The target was a DUF6647 domain-containing protein from a marine metagenome, or possibly one domain of it. Its site combined a largely hydrophobic stretch near the C-terminus with a more polar region of helix and loop earlier in the chain.

Target sequence: MIELVMGLMIWISTQTGWPVPEPPEIVYIESSQEMFLLSNDCHNEPNQPICSTYNPDHSNILGLYNNEIKTIFLEKDFWWASVRDQSILLHELVHHMQYTKNWEHYRKKCKGDIEKEAYDLQEKWLAIRGLDLGKTIDLGPLMRHVLTQCDIM

The starting design was a 94-residue minibinder: MESSIRKVLKSLLNSDGFKEALKKRKENSKNSRVPSIKKYVKDNTKTEEELFKFVIAVLKAIKSGSPIFSSDFSREDLEYILINLILNFASRRQ

Predicted structure:
Amino acid sequence: MIELVMGLMIWISTQTGWPVPEPPEIVYIESSQEMFLLSNDCHNEPNQPICSTYNPDHSNILGLYNNEIKTIFLEKDFWWASVRDQSILLHELVHHMQYTKNWEHYRKKCKGDIEKEAYDLQEKWLAIRGLDLGKTIDLGPLMRHVLTQCDIM
Amino acid sequence: MESSIRKVLKSLLNSDGFKEALKKRKENSKNSRVPSIKKYVKDNTKTEEELFKFVIAVLKAIKSGSPIFSSDFSREDLEYILINLILNFASRRQ
């Protein structure tokens, strides 16, 4: 695991010029429900309406990064040899490197631009391996466009 | 303001992401949820005001997880809903 994490961060560094930070904590989450709760900050703010809306048929959160505790959360079924799963880890490592490089800038930056950087690097990494990002992680082009736009909401 | 959402809708209509989504939609026309989603969109976009409110709700669900949509609709469903909202917008300017 640590060799994979360091290898991915070194690759990101070669593409961006960003310094390679200390690795984040990696925590495996037992269930998609727990991943859903973490993703929506439901342990800290349990009364949000979204916290009672978990649906296993519609939830597919595969990884997330918490910049306050420098921790990546992965599903327990994460398979380190899977190219798809490695690209998901890469996406979260981009976030770790973004916030470590310049906390104040990324705290103020539009979420769409933050995600665009991560998806662009994830896409490049997969393309070197002959794989399409959208097909690999089941992300449609309109959905990707909306997620990476700052003028939308 | 309404001018802000119109700019967003025009941007989405002309985006490469939307054009590619339309191509993918044609390829995946056998989705069993398509008739229900088309009816849901039609029933909730009778006026331009309803259209804009629906677009805002869908964009919020995509970006920040609206409670109404996160339990009822998958990401694929939301993308399909958004495609139909953009098409509805385009048809009103004939």

Its second, fourth and fifth helices met the hydrophobic stretch, from target P141 to M153, while the loop between the last two reached target T53, N55 and H58. All structures and outcomes here were computed, and none was measured in an experiment.

## Trial 1: I62E

I62E, in the binder's fourth helix, was predicted to be deleterious relative to the starting design. The isoleucine had nestled against target M143, V146 and L147, whereas the glutamate variant could not be placed reliably. Burying a charge among those greasy side chains was probably too costly.

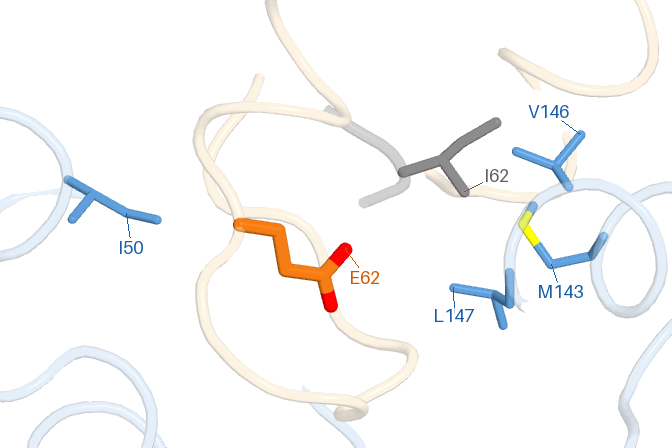
I62E overlaid on the earlier pose near target M143, V146 and L147, with the old side chain gray, the new one orange and target residues blue. Here and below, any dashes link polar atoms that lie close in one sampled model; a bond that most other predictions lack is treated as absent in the text.

## Trial 2: S71T

The loop mutation S71T was predicted to be neutral and was not kept. Like serine, threonine rested against target T53 and hydrogen-bonded through its backbone to target N55, although the bond to target H58 disappeared. A similar small, polar residue apparently served about as well.

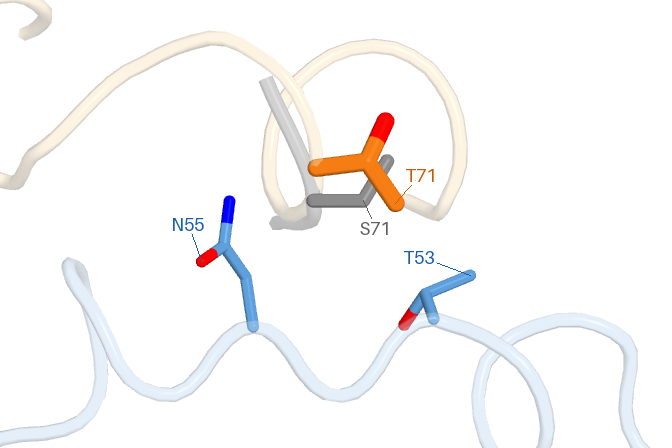
S71T with target T53 and N55.

## Trial 3: A21S

A21S, in the second helix, was predicted to be beneficial and became the best design so far. Alanine had only grazed target P141 and L142. Serine settled against L142 and hydrogen-bonded to its backbone, suggesting that a small hydroxyl could use a polar foothold within the hydrophobic stretch.

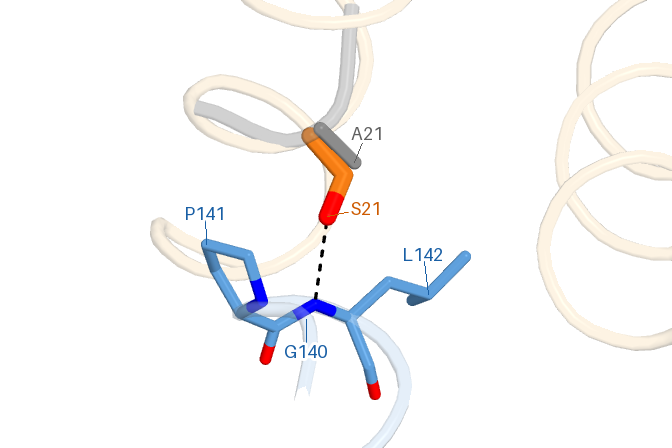
A21S beside target G140, P141 and L142.

## Trial 4: S71D/D72P/L82M

Together, S71D/D72P/L82M were predicted to be deleterious. In the binder's loop, D71 lost serine's backbone hydrogen bonds to target N55 and H58, while P72 gained a backbone bond to H58 and contact with target T53. In the fifth helix, M82 touched target L142 as leucine had. The loop's new contacts may not have replaced the old, but no single mutation could be blamed.

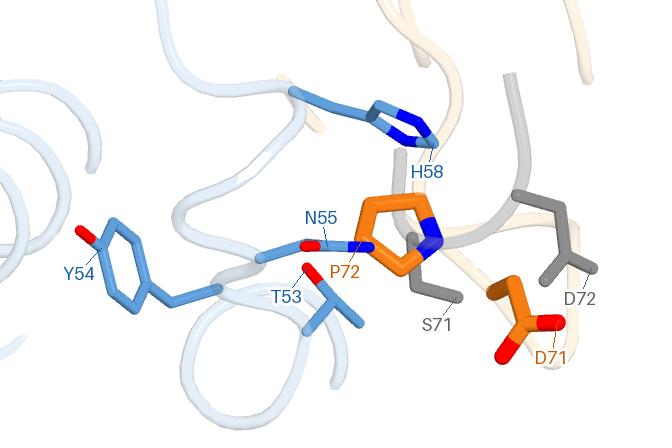
S71D/D72P near target T53, Y54, N55 and H58.

## Trial 5: R75Y

In the fifth helix, R75Y was predicted to be beneficial, and it joined A21S in the best design so far. Arginine had lain against target M143; tyrosine kept that contact and also reached target N60. An aromatic ring with a polar tip plausibly suited this boundary between greasy and polar surfaces.

Nearby, binder S64 and G65 gained backbone hydrogen bonds to target N40 and N60 respectively, and binder S66 met target F36. Binder K63, however, let go of target V146 and Q149.

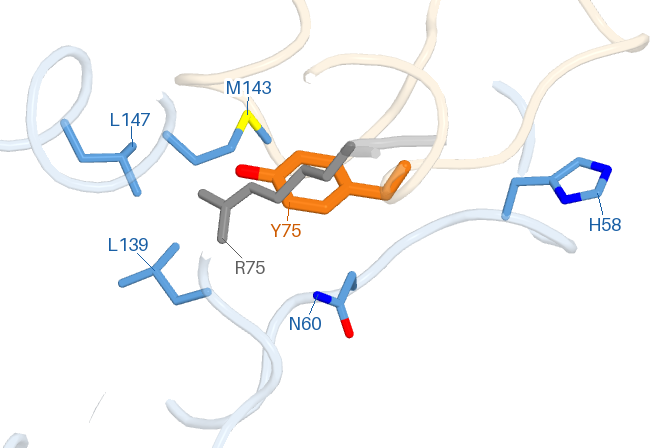
R75Y among target H58, N60, M143 and L147.

## Trial 6: P67G

P67G was predicted to be deleterious. The loop proline had leaned on target H58, which glycine hardly reached. Binder K63 regained target V146, but binder S64 lost its bond to target N40, and binder I68 left target F36 and I50. Removing the ring probably cost both contact surface and loop rigidity.

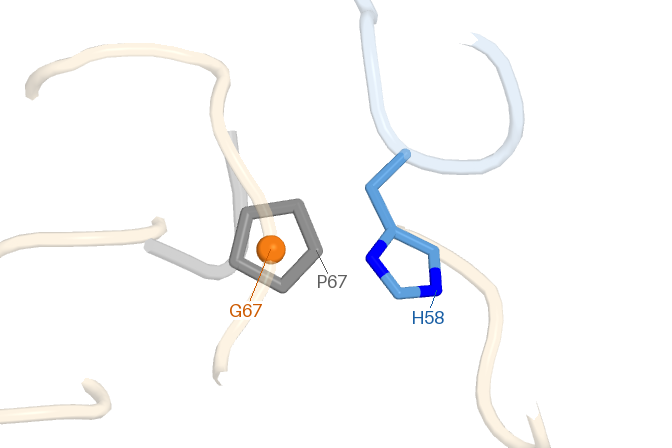
P67G next to target H58.

## Trial 7: G17A/L59I/I83T

The combination G17A/L59I/I83T was predicted to be beneficial, and all three mutations entered the best design so far. In the second helix, glycine's backbone hydrogen bond with target L142 gave way to alanine's contacts with target L142 and H145. In the fourth, I59 kept leucine's contacts with target I152 and M153 but not V146. Position 83, in the fifth, only skimmed target L142 before and after.

Elsewhere, binder L78 and E79 gained interactions with target M143, while losses included binder S21's hydrogen bond. This trial alone could not divide the credit.

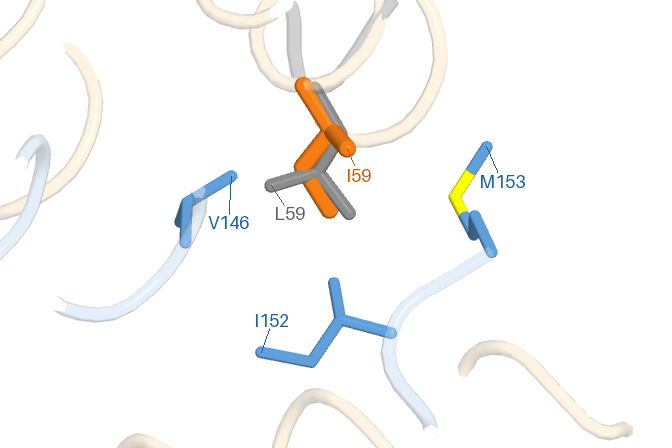
L59I with target V146, I152 and M153.

## Trial 8: S74E

For the loop mutation S74E, the predicted effect was strongly deleterious. Serine had merely brushed target H58, and glutamate found no stable partner. The binder shifted, losing the backbone bonds from its S64 and G65 and the contact between its K24 and target P141. The serine's own slight contact did not explain so large an effect.

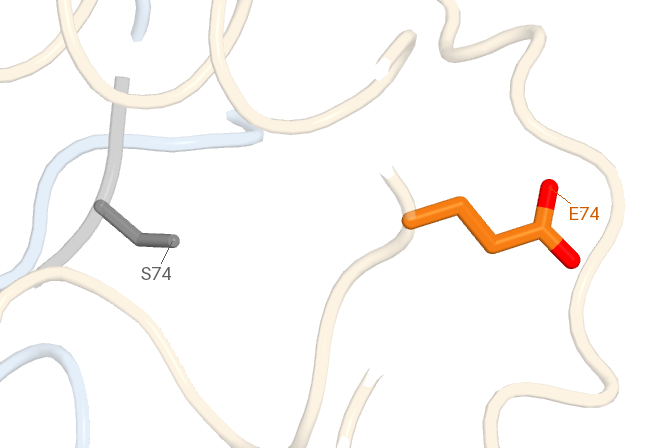
S74E with the old binder overlaid on the new pose and no target residue close enough to draw.

## Trial 9: P67G/F69K/S74E

P67G/F69K/S74E, all in the same loop, were predicted to be strongly deleterious, leaving no reliable pose. Beforehand, binder P67 had rested on target H58, while binder F69 and S74 had lightly touched target N55 and H58 respectively. P67G and S74E had each been unfavorable alone, so F69K's share remained unclear.

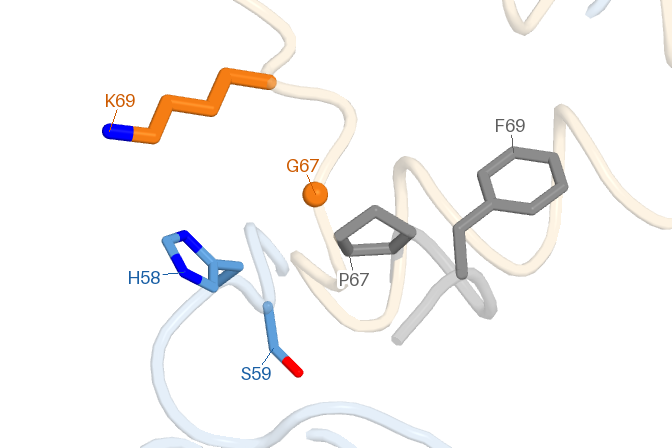
P67G/F69K overlaid on the earlier pose near target H58 and S59.

## Trial 10: E20R/G65K/L82M

The prediction for E20R/G65K/L82M was deleterious. Binder R20 still met target P141, and binder M82 still met target L142. In the loop, K65 preserved glycine's backbone bond with target N60 and added contact with target I61. Yet binder K24 left target P141, and binder S64 and S66 lost their bonds to target N40 and N55. Those indirect losses may have mattered, though their source was not isolated.

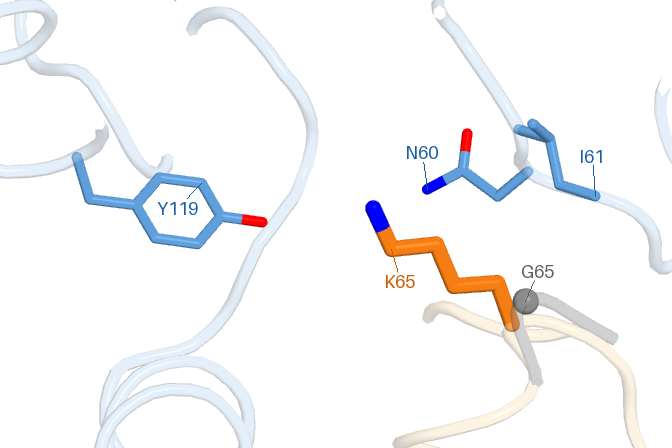
G65K near target N60, I61 and Y119.

## Trial 11: P67G

Tried on the current best design, P67G was again predicted to be deleterious. Proline's contact with target H58 dwindled to glancing approaches to target T53, N55 and H58. Seeing this in two backgrounds strengthened the inference that the rigid ring helped the loop sit against the target.

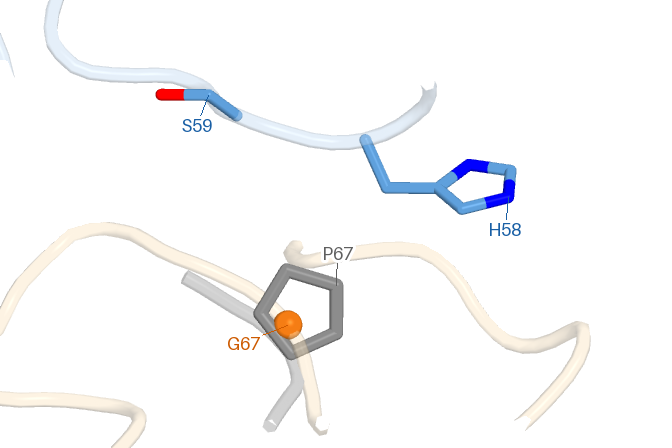
P67G beside target H58 and S59.

## Trial 12: F69K

On its own, F69K was predicted to be strongly deleterious. Phenylalanine had made only marginal contact with target N55, yet lysine left the complex without a dependable pose. Direct contacts did not account for this; perhaps the aromatic ring supported the shape of the binder's loop.

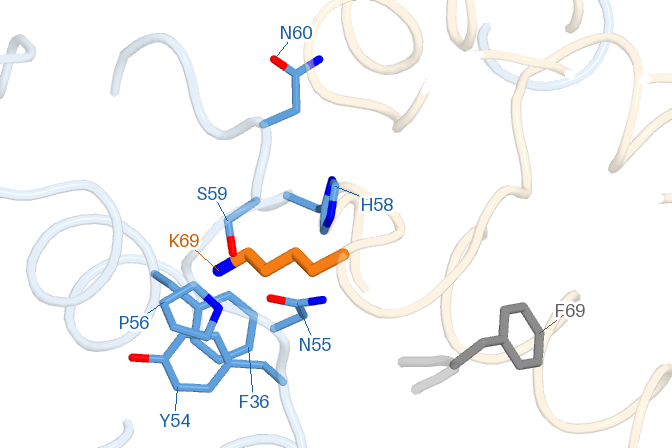
F69K overlaid on the earlier pose near target F36, Y54, N55 and H58.

## Trial 13: L78Q

L78Q, in the fifth helix, was predicted to have a strongly deleterious effect. Glutamine still touched target M143, but binder G65 and S66 lost their hydrogen bonds to target N60 and N55. A polar amide was probably a poorer neighbor for methionine than leucine, and may also have unsettled the loop.

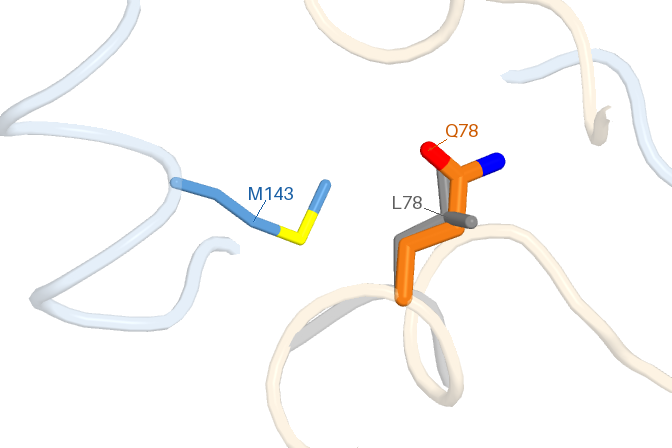
L78Q against target M143.

## Trial 14: I56P

Introducing I56P into the fourth helix was predicted to be strongly deleterious. Proline retained isoleucine's contact with target M153, but the pose moved, separating binder F18 from target L142 and breaking the hydrogen bonds of binder S64 and S66. Proline lacks the backbone hydrogen a helix needs, so distortion was a likely cause.

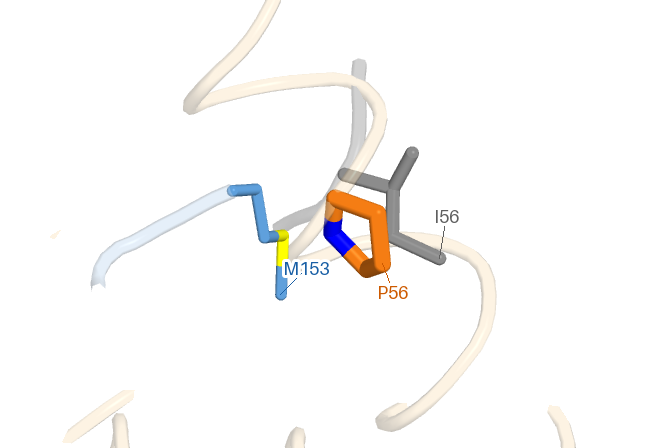
I56P against target M153.

## Trial 15: A17G

The reversion A17G was predicted to be strongly deleterious. Alanine had fitted against target L142 and H145, while glycine scarcely touched target P141 and L142. Binder F18, K24 and S66 also lost contacts. This isolated one mutation from trial 7 and suggested that alanine's methyl group mattered, by filling space, steadying the helix or both.

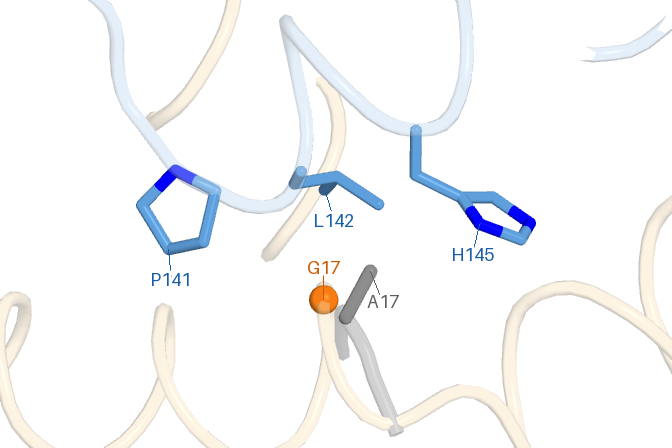
A17G near target P141, L142 and H145.

## Trial 16: E79A

E79A, in the fifth helix, was also predicted to be strongly deleterious. Glutamate had lain along target G140 through M143 and hydrogen-bonded to the backbone of L142 and M143. With alanine, no trustworthy pose emerged. The carboxylate probably anchored the binder by accepting bonds from exposed backbone amides, which a methyl group cannot do.

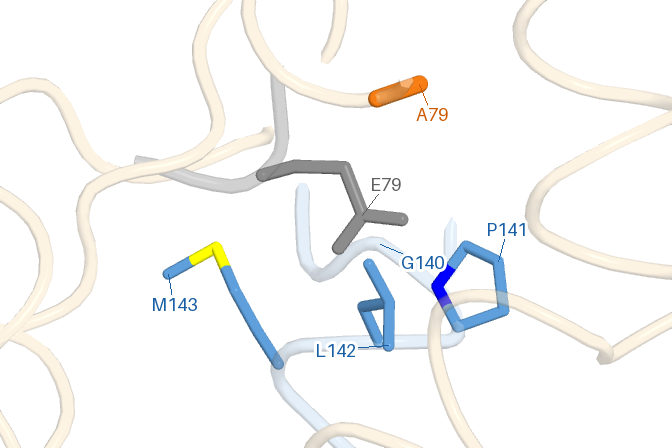
E79A overlaid on the earlier pose beside target G140, P141, L142 and M143.

## The final design

The overall best came from trial 7 and carried G17A/A21S/L59I/R75Y/I83T. It was predicted to be a large improvement on the start, with a confidently modelled interface.

Final sequence: MESSIRKVLKSLLNSDAFKESLKKRKENSKNSRVPSIKKYVKDNTKTEEELFKFVIAVIKAIKSGSPIFSSDFSYEDLEYILTNLILNFASRRQ

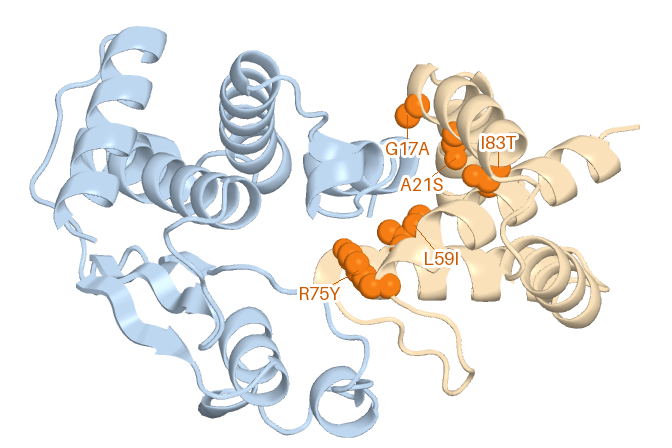
The final complex, with the target pale blue, the binder pale orange and side chains that differ from the start as orange spheres.

## What this target wants

The predictions favored nonpolar cover for the target's hydrophobic stretch. Binder A17, F18, L82 and I86 surrounded target L142, binder I62 and L78 met target M143, and binder I56 and I59 reached target M153. Within that surface, they favored a glutamate at binder position 79 to engage the target's backbone, and a tyrosine at 75 to bridge target M143 and N60. Serine at 21 helped when introduced, although its hydrogen bond did not persist.

On the polar side, the predictions favored hydrogen bonds from binder residues 64 to 66, with the loop keeping proline at 67, phenylalanine at 69 and serine at 74, and accepting serine or threonine at 71. They argued against a charge at 62, a polar amide at 78, glycine at 17 or 67, and a helix-breaking proline at 56. They also disfavored lysine at 69 and glutamate at 74, even though the original residues there made little direct contact with the target.